Student: What surface does the binder cover on this target, a Spo0A C-terminal domain-containing protein from Faecousia?

Target: MITAESLFFAILGTTRAEITPSVLATEITAELLFDENLGFDDFRITKDVYPTVAKLLRRSSDSVSRSVERMTARLWRCGSPEQLRKITGQERLLPRPARETILYLAYYLRAERPISALRYGTDVPPNRDQRVMIASRSAPTET

Starting 71-residue minibinder: MSKEELDRRFEEFVDRFEAMRDDREGRRLAIRLAILYLRIKAGYPEADYEEFEKVMEEILEEYRKALEASQ

This is the structural model for those sequences.
């Protein structure tokens, strides 16, 4: 299994920047999507993720939010285009906000494939929740 | 368990989190515990003190294993 750290290092290479809040945010998001059955459209990073990171690191949610926003912006500005295409499934890279960037990373962390087709409820979404797929499919999303 | 006891137990766990954060299974369990903690504090009706206890027991076992490996 790949690690969240390895995704950040694959995109940025060696970095001295603080990645821990973003690593935890990615791991928490993956847990919510795959083990807690949270749907993509129901995901709210400010309510579902940042408070959890904040508790684990004994920091404020605002401090965590700023760190994650800075790191995700750095991924788009400075990161390997090849790795960003691989992880996001975007052929033409378009920088995304922290929420969407963390969703890309979290989905790739667990599925080892990009979620790009599912993020907007477009033509042929795969199952947004791996657990739902194992137990039973819920109502289909937009086709 | 009272809310005061829940808070005390969770804070005790966070004191140990630094020692476990490099252990992948320990970190995954820590994340689950923190999610459960916040749901219970928010009053989610499906939040389960039993699941919190179960995850806490698993964390303590991982902590014991890490301690034994360092000796």
């Amino acid at each position: 299994m790949i690690t969240a750290e390895s995704l950040f290092f694959a995109i940025l290479g060696t970095t001295r920047a603080e990645i821990t809040p973003s690593v935890l945010a990615t791991e928490i998001t993956a847990e919510l999507l795959f083990d807690e059955n949270l749907g993509f459209d129901d995901f709210r990073i400010t309510k579902d993720v940042y408070p959890t990171v904040a508790k684990l690191l004994r920091r404020s949610s605002d401090s965590v939010s700023r760190s994650v926003e800075r790191m995700t912006a750095r991924l788009w500005r400075c990161g390997s285009p090849e790795q960003l295409r691989k992880i996001t499934g975007q052929e033409r890279l378009l920088p995304r906000p922290a929420r969407e960037t963390i969703l890309y990373l979290a989905y790739y962390l667990r599925a080892e494939r990009p979620i790009s087709a599912l993020r907007y409820g477009t033509d042929v979404p795969p199952n947004r929740d791996q657990r739902v797929m194992i137990a039973s499919r819920s109502a289909p999303t937009e086709t | 368990m009272s809310k005061e006891e829940l808070d005390r137990r969770f804070e005790e766990f966070v004191d140990r989190f630094e020692a476990m954060r490099d252990d992948r299974e320990g970190r995954r369990l820590a994340i689950r515990l923190a999610i459960l903690y916040l749901r219970i504090k928010a009053g989610y009706p499906e939040a389960d003190y039993e699941e919190f206890e179960k995850v806490m027991e698993e964390i303590l076992e991982e902590y014991r294993k890490a301690l034994e490996a360092s000796q």

Tutor: A mostly helical face. The target's L24, I28, L32 and L56 offer hydrophobic surface, with acidic E27, E31, D35 and E36 along one stretch and basic K55 and R58 along another. The binder's first two helices cover it. All structures and binding outcomes here are calculated, and only experiments could confirm them.

Student: What about A19L/L60E, in the binder's first and third helices? Neither original residue steadily touches the target.

Tutor: This mutant is predicted to bind better and becomes the working design. The new residues make no steady contact either, so the interface doesn't explain the gain.

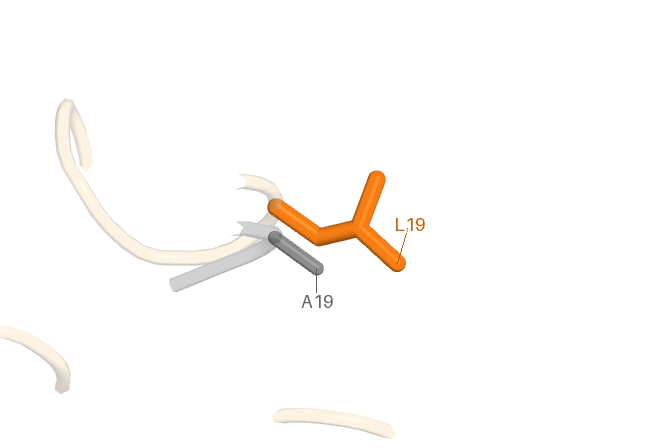
A19L has no target residue near enough to draw; close-ups show old side chains gray, new ones orange and target residues blue. These views use one predicted model apiece and draw its polar contacts as dashes; the text follows the consensus of the predictions, so the two can differ.

Student: In the first helix, D15 forms a salt bridge with the target's R58, and R21 grazes its L57. How does D15R/R21A fare?

Tutor: It ranks worse. A21 has no steady contact, R15 puts positive charge beside R58, and the binder's E11 loses its backbone hydrogen bond to R58. Repulsion plausibly contributes.

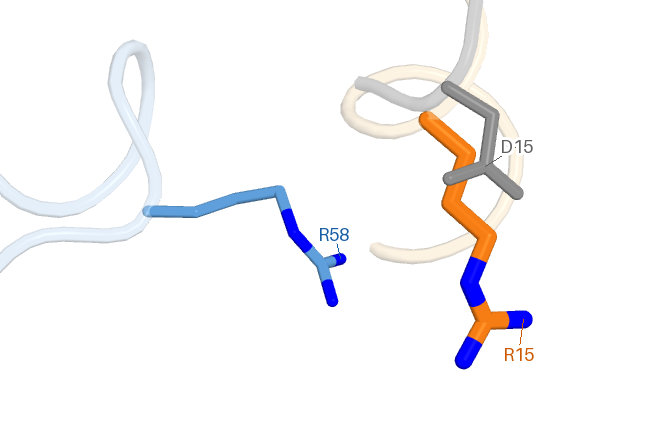
D15R beside the target's R58.

Student: And E11R/R21K/I31G/I35V? E11 pairs with the target's R58 and R21 brushes L57. In the second helix, I31 rests on the target's E27 and I28, while I35 skims E31 and T52.

Tutor: The calculation strongly disfavors it. The pose shifts, R11 has no steady partner, and K21 only brushes the target's T20. V35 packs on the target's I28 and E31, but G31 hardly reaches them. Losing both a charge pair and a buried side chain probably hurts.

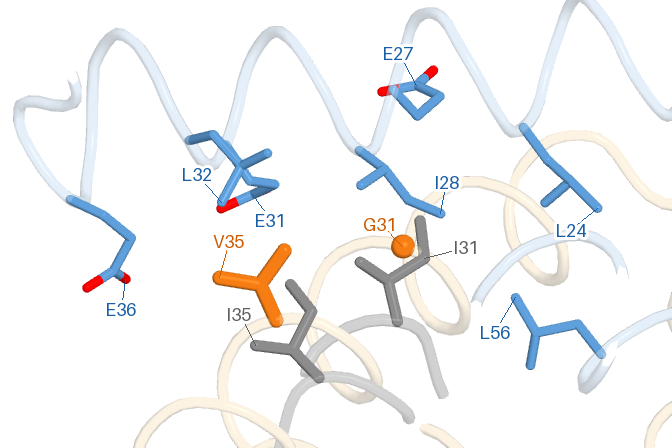
I31G/I35V among target residues including E27, I28, E31 and L32.

Student: What of E11Q/A34E/Y37F? Besides E11's links to R58, A34 sits against the target's L56 and Y37 against its K55.

Tutor: It comes out far behind in the prediction, with no reliable pose to read contacts from. Forcing a charged glutamate against leucine could be costly, as could neutralizing E11.

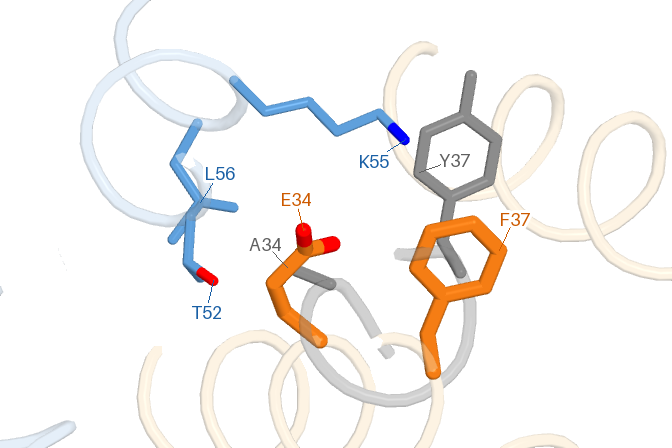
A34E/Y37F with the target's T52, K55 and L56.

Student: R21 just reaches the target's L57, and R39, in the second helix, bridges to its E36. What does R21W/R39E do?

Tutor: Predicted binding is worse. W21 packs on the target's T20 and L24, but E39 faces the like-charged E36. Turning attraction into repulsion may outweigh the added packing.

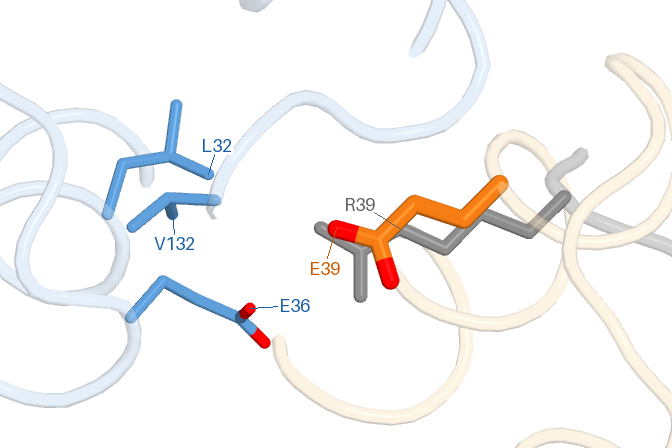
R39E near the target's L32, E36 and V132.

Student: Take F10W/D15E/F17M/Y37S. F10 and Y37 lie against the target's K55, F17 against L56, and D15 pairs with R58.

Tutor: That mutant ranks far worse. W10 and M17 keep their partners, but the small S37 scarcely reaches K55. Both E15 and the binder's E11 are left without their R58 links, so I suspect this whole patch loosens.

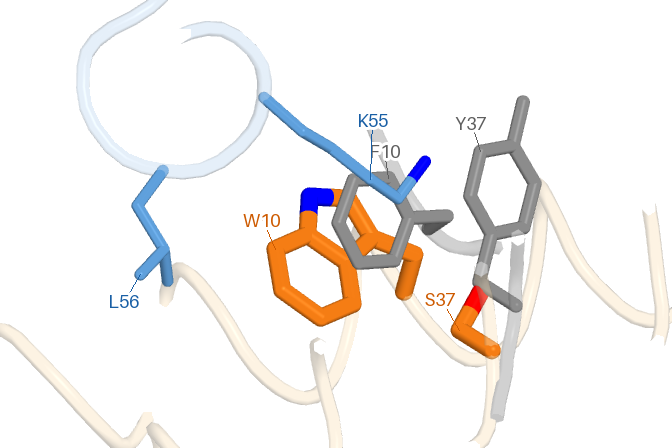
F10W/Y37S with the target's K55 and L56.

Student: How about M20L in the first helix with D48Y/E50R in the third? None of these positions has a steady target contact.

Tutor: The prediction is about level, so the working design stays. The replacements also stay off the target. The binder's Y37 stops packing on the target's K55, at no evident net cost.

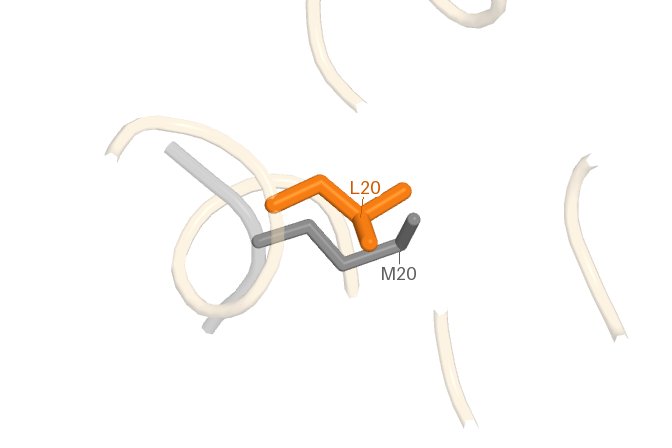
M20L, with no target residue close enough to show.

Student: And F13M/P45S/D48Y/E68A? F13, in the first helix, leans on the target's L56. The loop residue P45 and the third helix's D48 and E68 have no steady contact.

Tutor: The calculation favors it, and all these changes carry forward. M13 only grazes L56, and the others remain off the target. Elsewhere, the binder's F17 gains packing on the target's L24 and I35 on I28, while R21 hydrogen-bonds to T20. The helices may seat better, though no single change can take the credit.

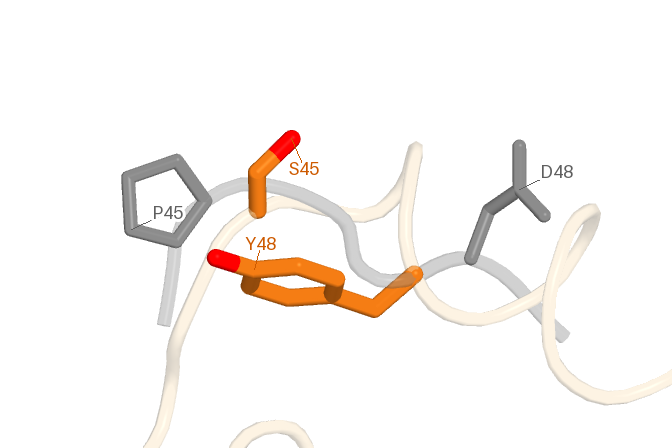
D48Y/P45S, with no target residue within drawing range.

Student: K54R/E62V/A66L alters only third-helix residues that lack steady target contacts. What happens?

Tutor: It comes out ahead in the prediction and is the new working design. The new side chains stay clear of the target. The binder's F17 gains packing on the target's L56, while its R32 loses a salt bridge to E36. Any benefit is probably indirect, perhaps through the binder's own fold.

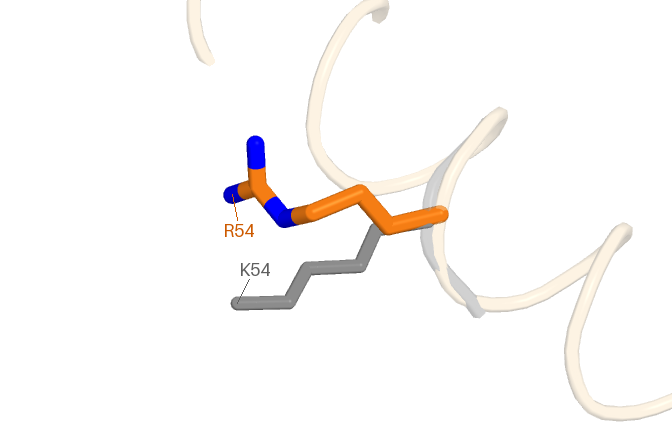
K54R, with no target residue nearby to draw.

Student: What about D22K/M56L, at binder positions in the first and third helices that also sit off the interface?

Tutor: It ranks about the same and isn't kept. Neither replacement engages the target, and the binder's R27 slips off the target's L24 without a clear penalty.

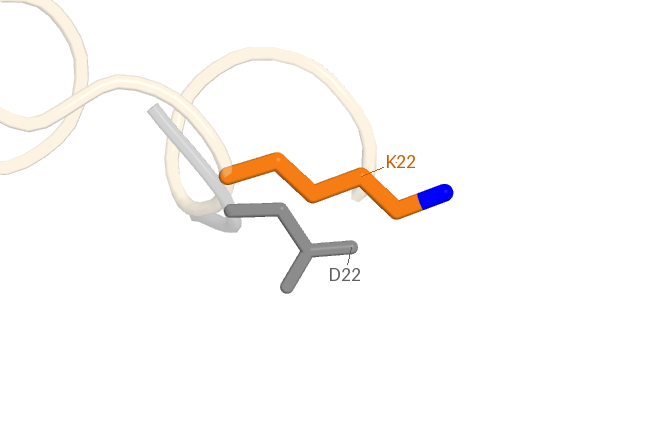
D22K, with no target residue close enough to appear.

Student: And L33I/K65R/S70A? L33 is in the second helix and the others in the third, all without steady target contacts.

Tutor: Predicted binding is essentially unchanged, and so is the working design. These mild changes create no contacts, which fits that result.

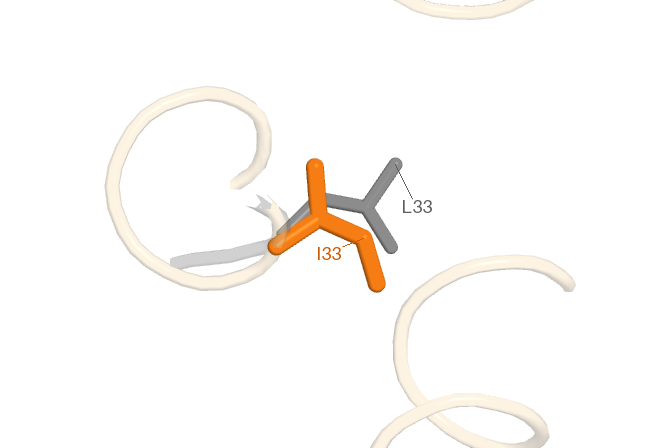
L33I, with no target residue in range to draw.

Student: D15 bridges to the target's R58, and I31 packs against its E27 and I28. How does D15E/I31W do?

Tutor: It is predicted to bind worse. W31 keeps that packing, reaches the target's E31 and hydrogen-bonds to E27. However, E15 only skims R58, the binder's E11 loses its backbone hydrogen bond there, and its R28 loses salt bridges to the target's E31 and D35. Glutamate keeps aspartate's charge, but its extra length may spoil the geometry.

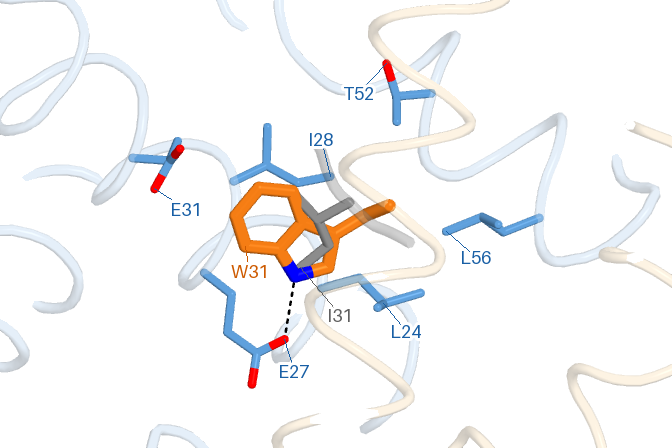
I31W among target residues including L24, E27, I28 and E31.

Student: What about D15E/I35T/R39V? D15 and R39 pair with the target's R58 and E36, and I35 nestles against its E31 and L32.

Tutor: This one falls far behind in the prediction. E15 barely reaches R58, T35 just brushes the target's T52, and V39 has no steady partner. The same E11 and R28 links disappear too. A smaller, polar residue at 35 probably covers leucine poorly, and valine cannot pair with an acid.

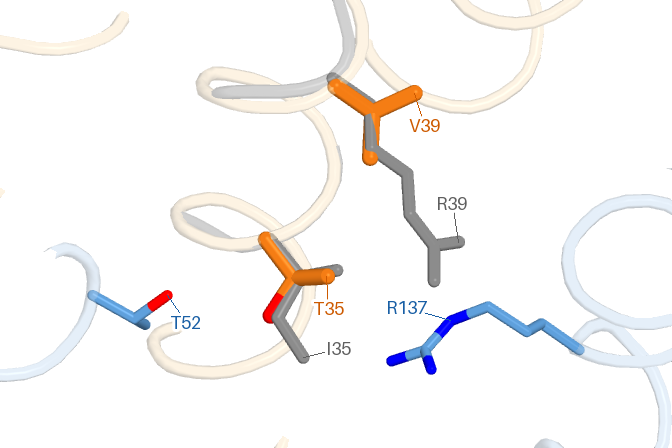
I35T/R39V with the target's T52 and R137, the old binder overlaid on the new pose.

Student: Consider M13I/R24Q/I35M/Y37T. M13 grazes the target's L56, R24 in the second helix rests on its M1, I35 on E31 and L32, and Y37 on K55.

Tutor: The calculation disfavors it. M35 and T37 keep their partners, with M35 adding the target's T52, but I13 loses contact and Q24 only skims T3, E5 and E27. New salt bridges form, yet the binder's K41 nears the like-charged K55 and its R21 lets go of T20. The contacts single out no cause.

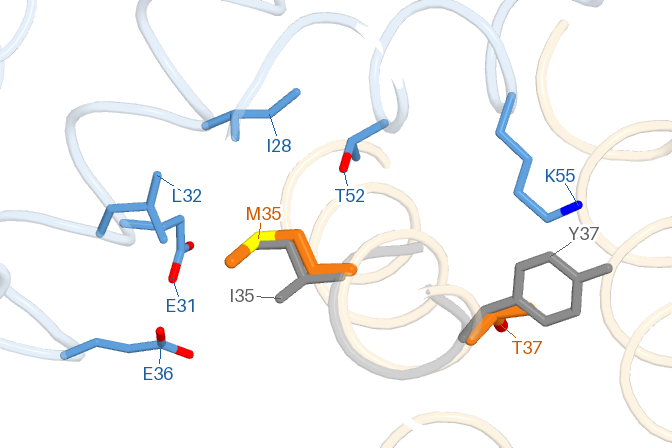
I35M/Y37T with target residues including E31, L32, T52 and K55.

Student: F17 spans the target's L24 and L56, and R39 pairs with its E36. What does F17M/R39I give?

Tutor: A far worse ranking. M17 holds only L56, and I39 has no steady contact. The binder's R32 picks up E36, but its R21 leaves T20 and its L38 leaves K55. Losing both the broad aromatic ring and R39's charge likely matters.

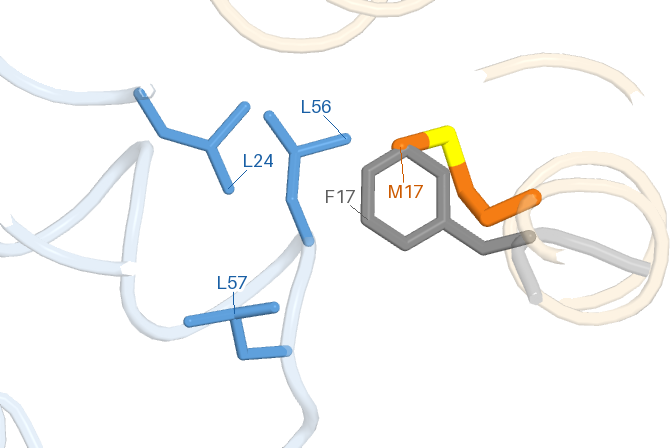
F17M beside the target's L24, L56 and L57.

Student: And D15S/R28E? D15 pairs with the target's R58. R28, in the second helix, bridges to its E31 and D35, though it sits near the positive R110.

Tutor: Binding is predicted to be worse. S15 only brushes R58, E28 only brushes E31, and the binder's E11 again loses its backbone hydrogen bond. Escaping repulsion from R110 apparently doesn't repay the lost salt bridges.

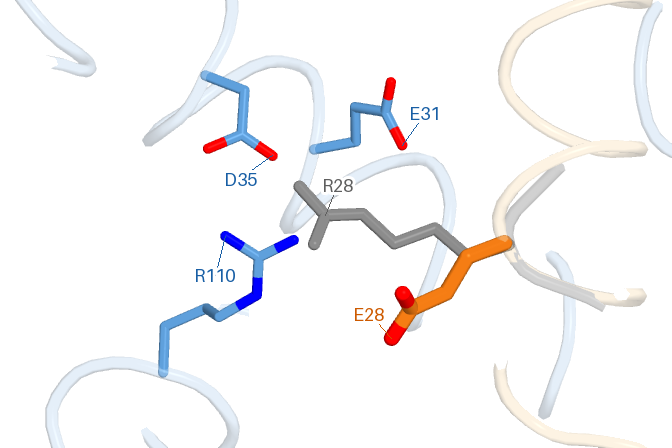
R28E with the target's E31, D35 and R110.

Student: Which design is best overall?

Tutor: The one combining A19L/L60E, F13M/P45S/D48Y/E68A and K54R/E62V/A66L. It ranks far better than the start, with a confidently predicted interface, although only position 13 among those changes touches the target.

Its sequence: MSKEELDRRFEEMVDRFELMRDDREGRRLAIRLAILYLRIKAGYSEAYYEEFERVMEEIEEVYRKLLAASQ

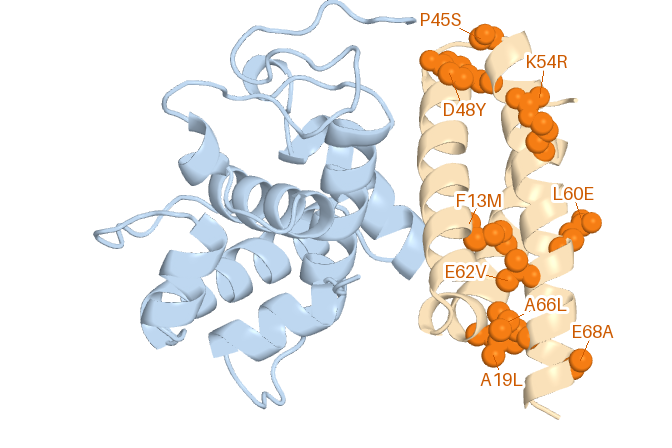
The final complex, with the target pale blue, the binder pale orange and changed side chains as orange spheres.

Student: So what does this target want from a binder?

Tutor: The predictions favor matched charges around a hydrophobic center, though changes always came in groups, so each position's role is inferred.

The target's R58 suits the binder's acidic E11 and D15. Every mutant replacing D15, even with glutamate, ranks lower and loses E11's backbone hydrogen bond. The target's acidic stretch suits arginines at binder positions 27, 28, 32 and 39.

In the center, the predictions favor aromatic F17 across the target's L24 and L56, aliphatic I31 and I35 over I28 and L32, and small A34 against L56. The binder's F10, V14, Y37 and L38 pack along the stretch from P51 to R58, while its R21 and R24 hold the target's T20 and M1.

They disfavor mutants that reverse or remove the paired charges, shrink the central side chains or put a charge against the target's L56. The predicted gains come with that interface largely preserved and the changes mostly outside it.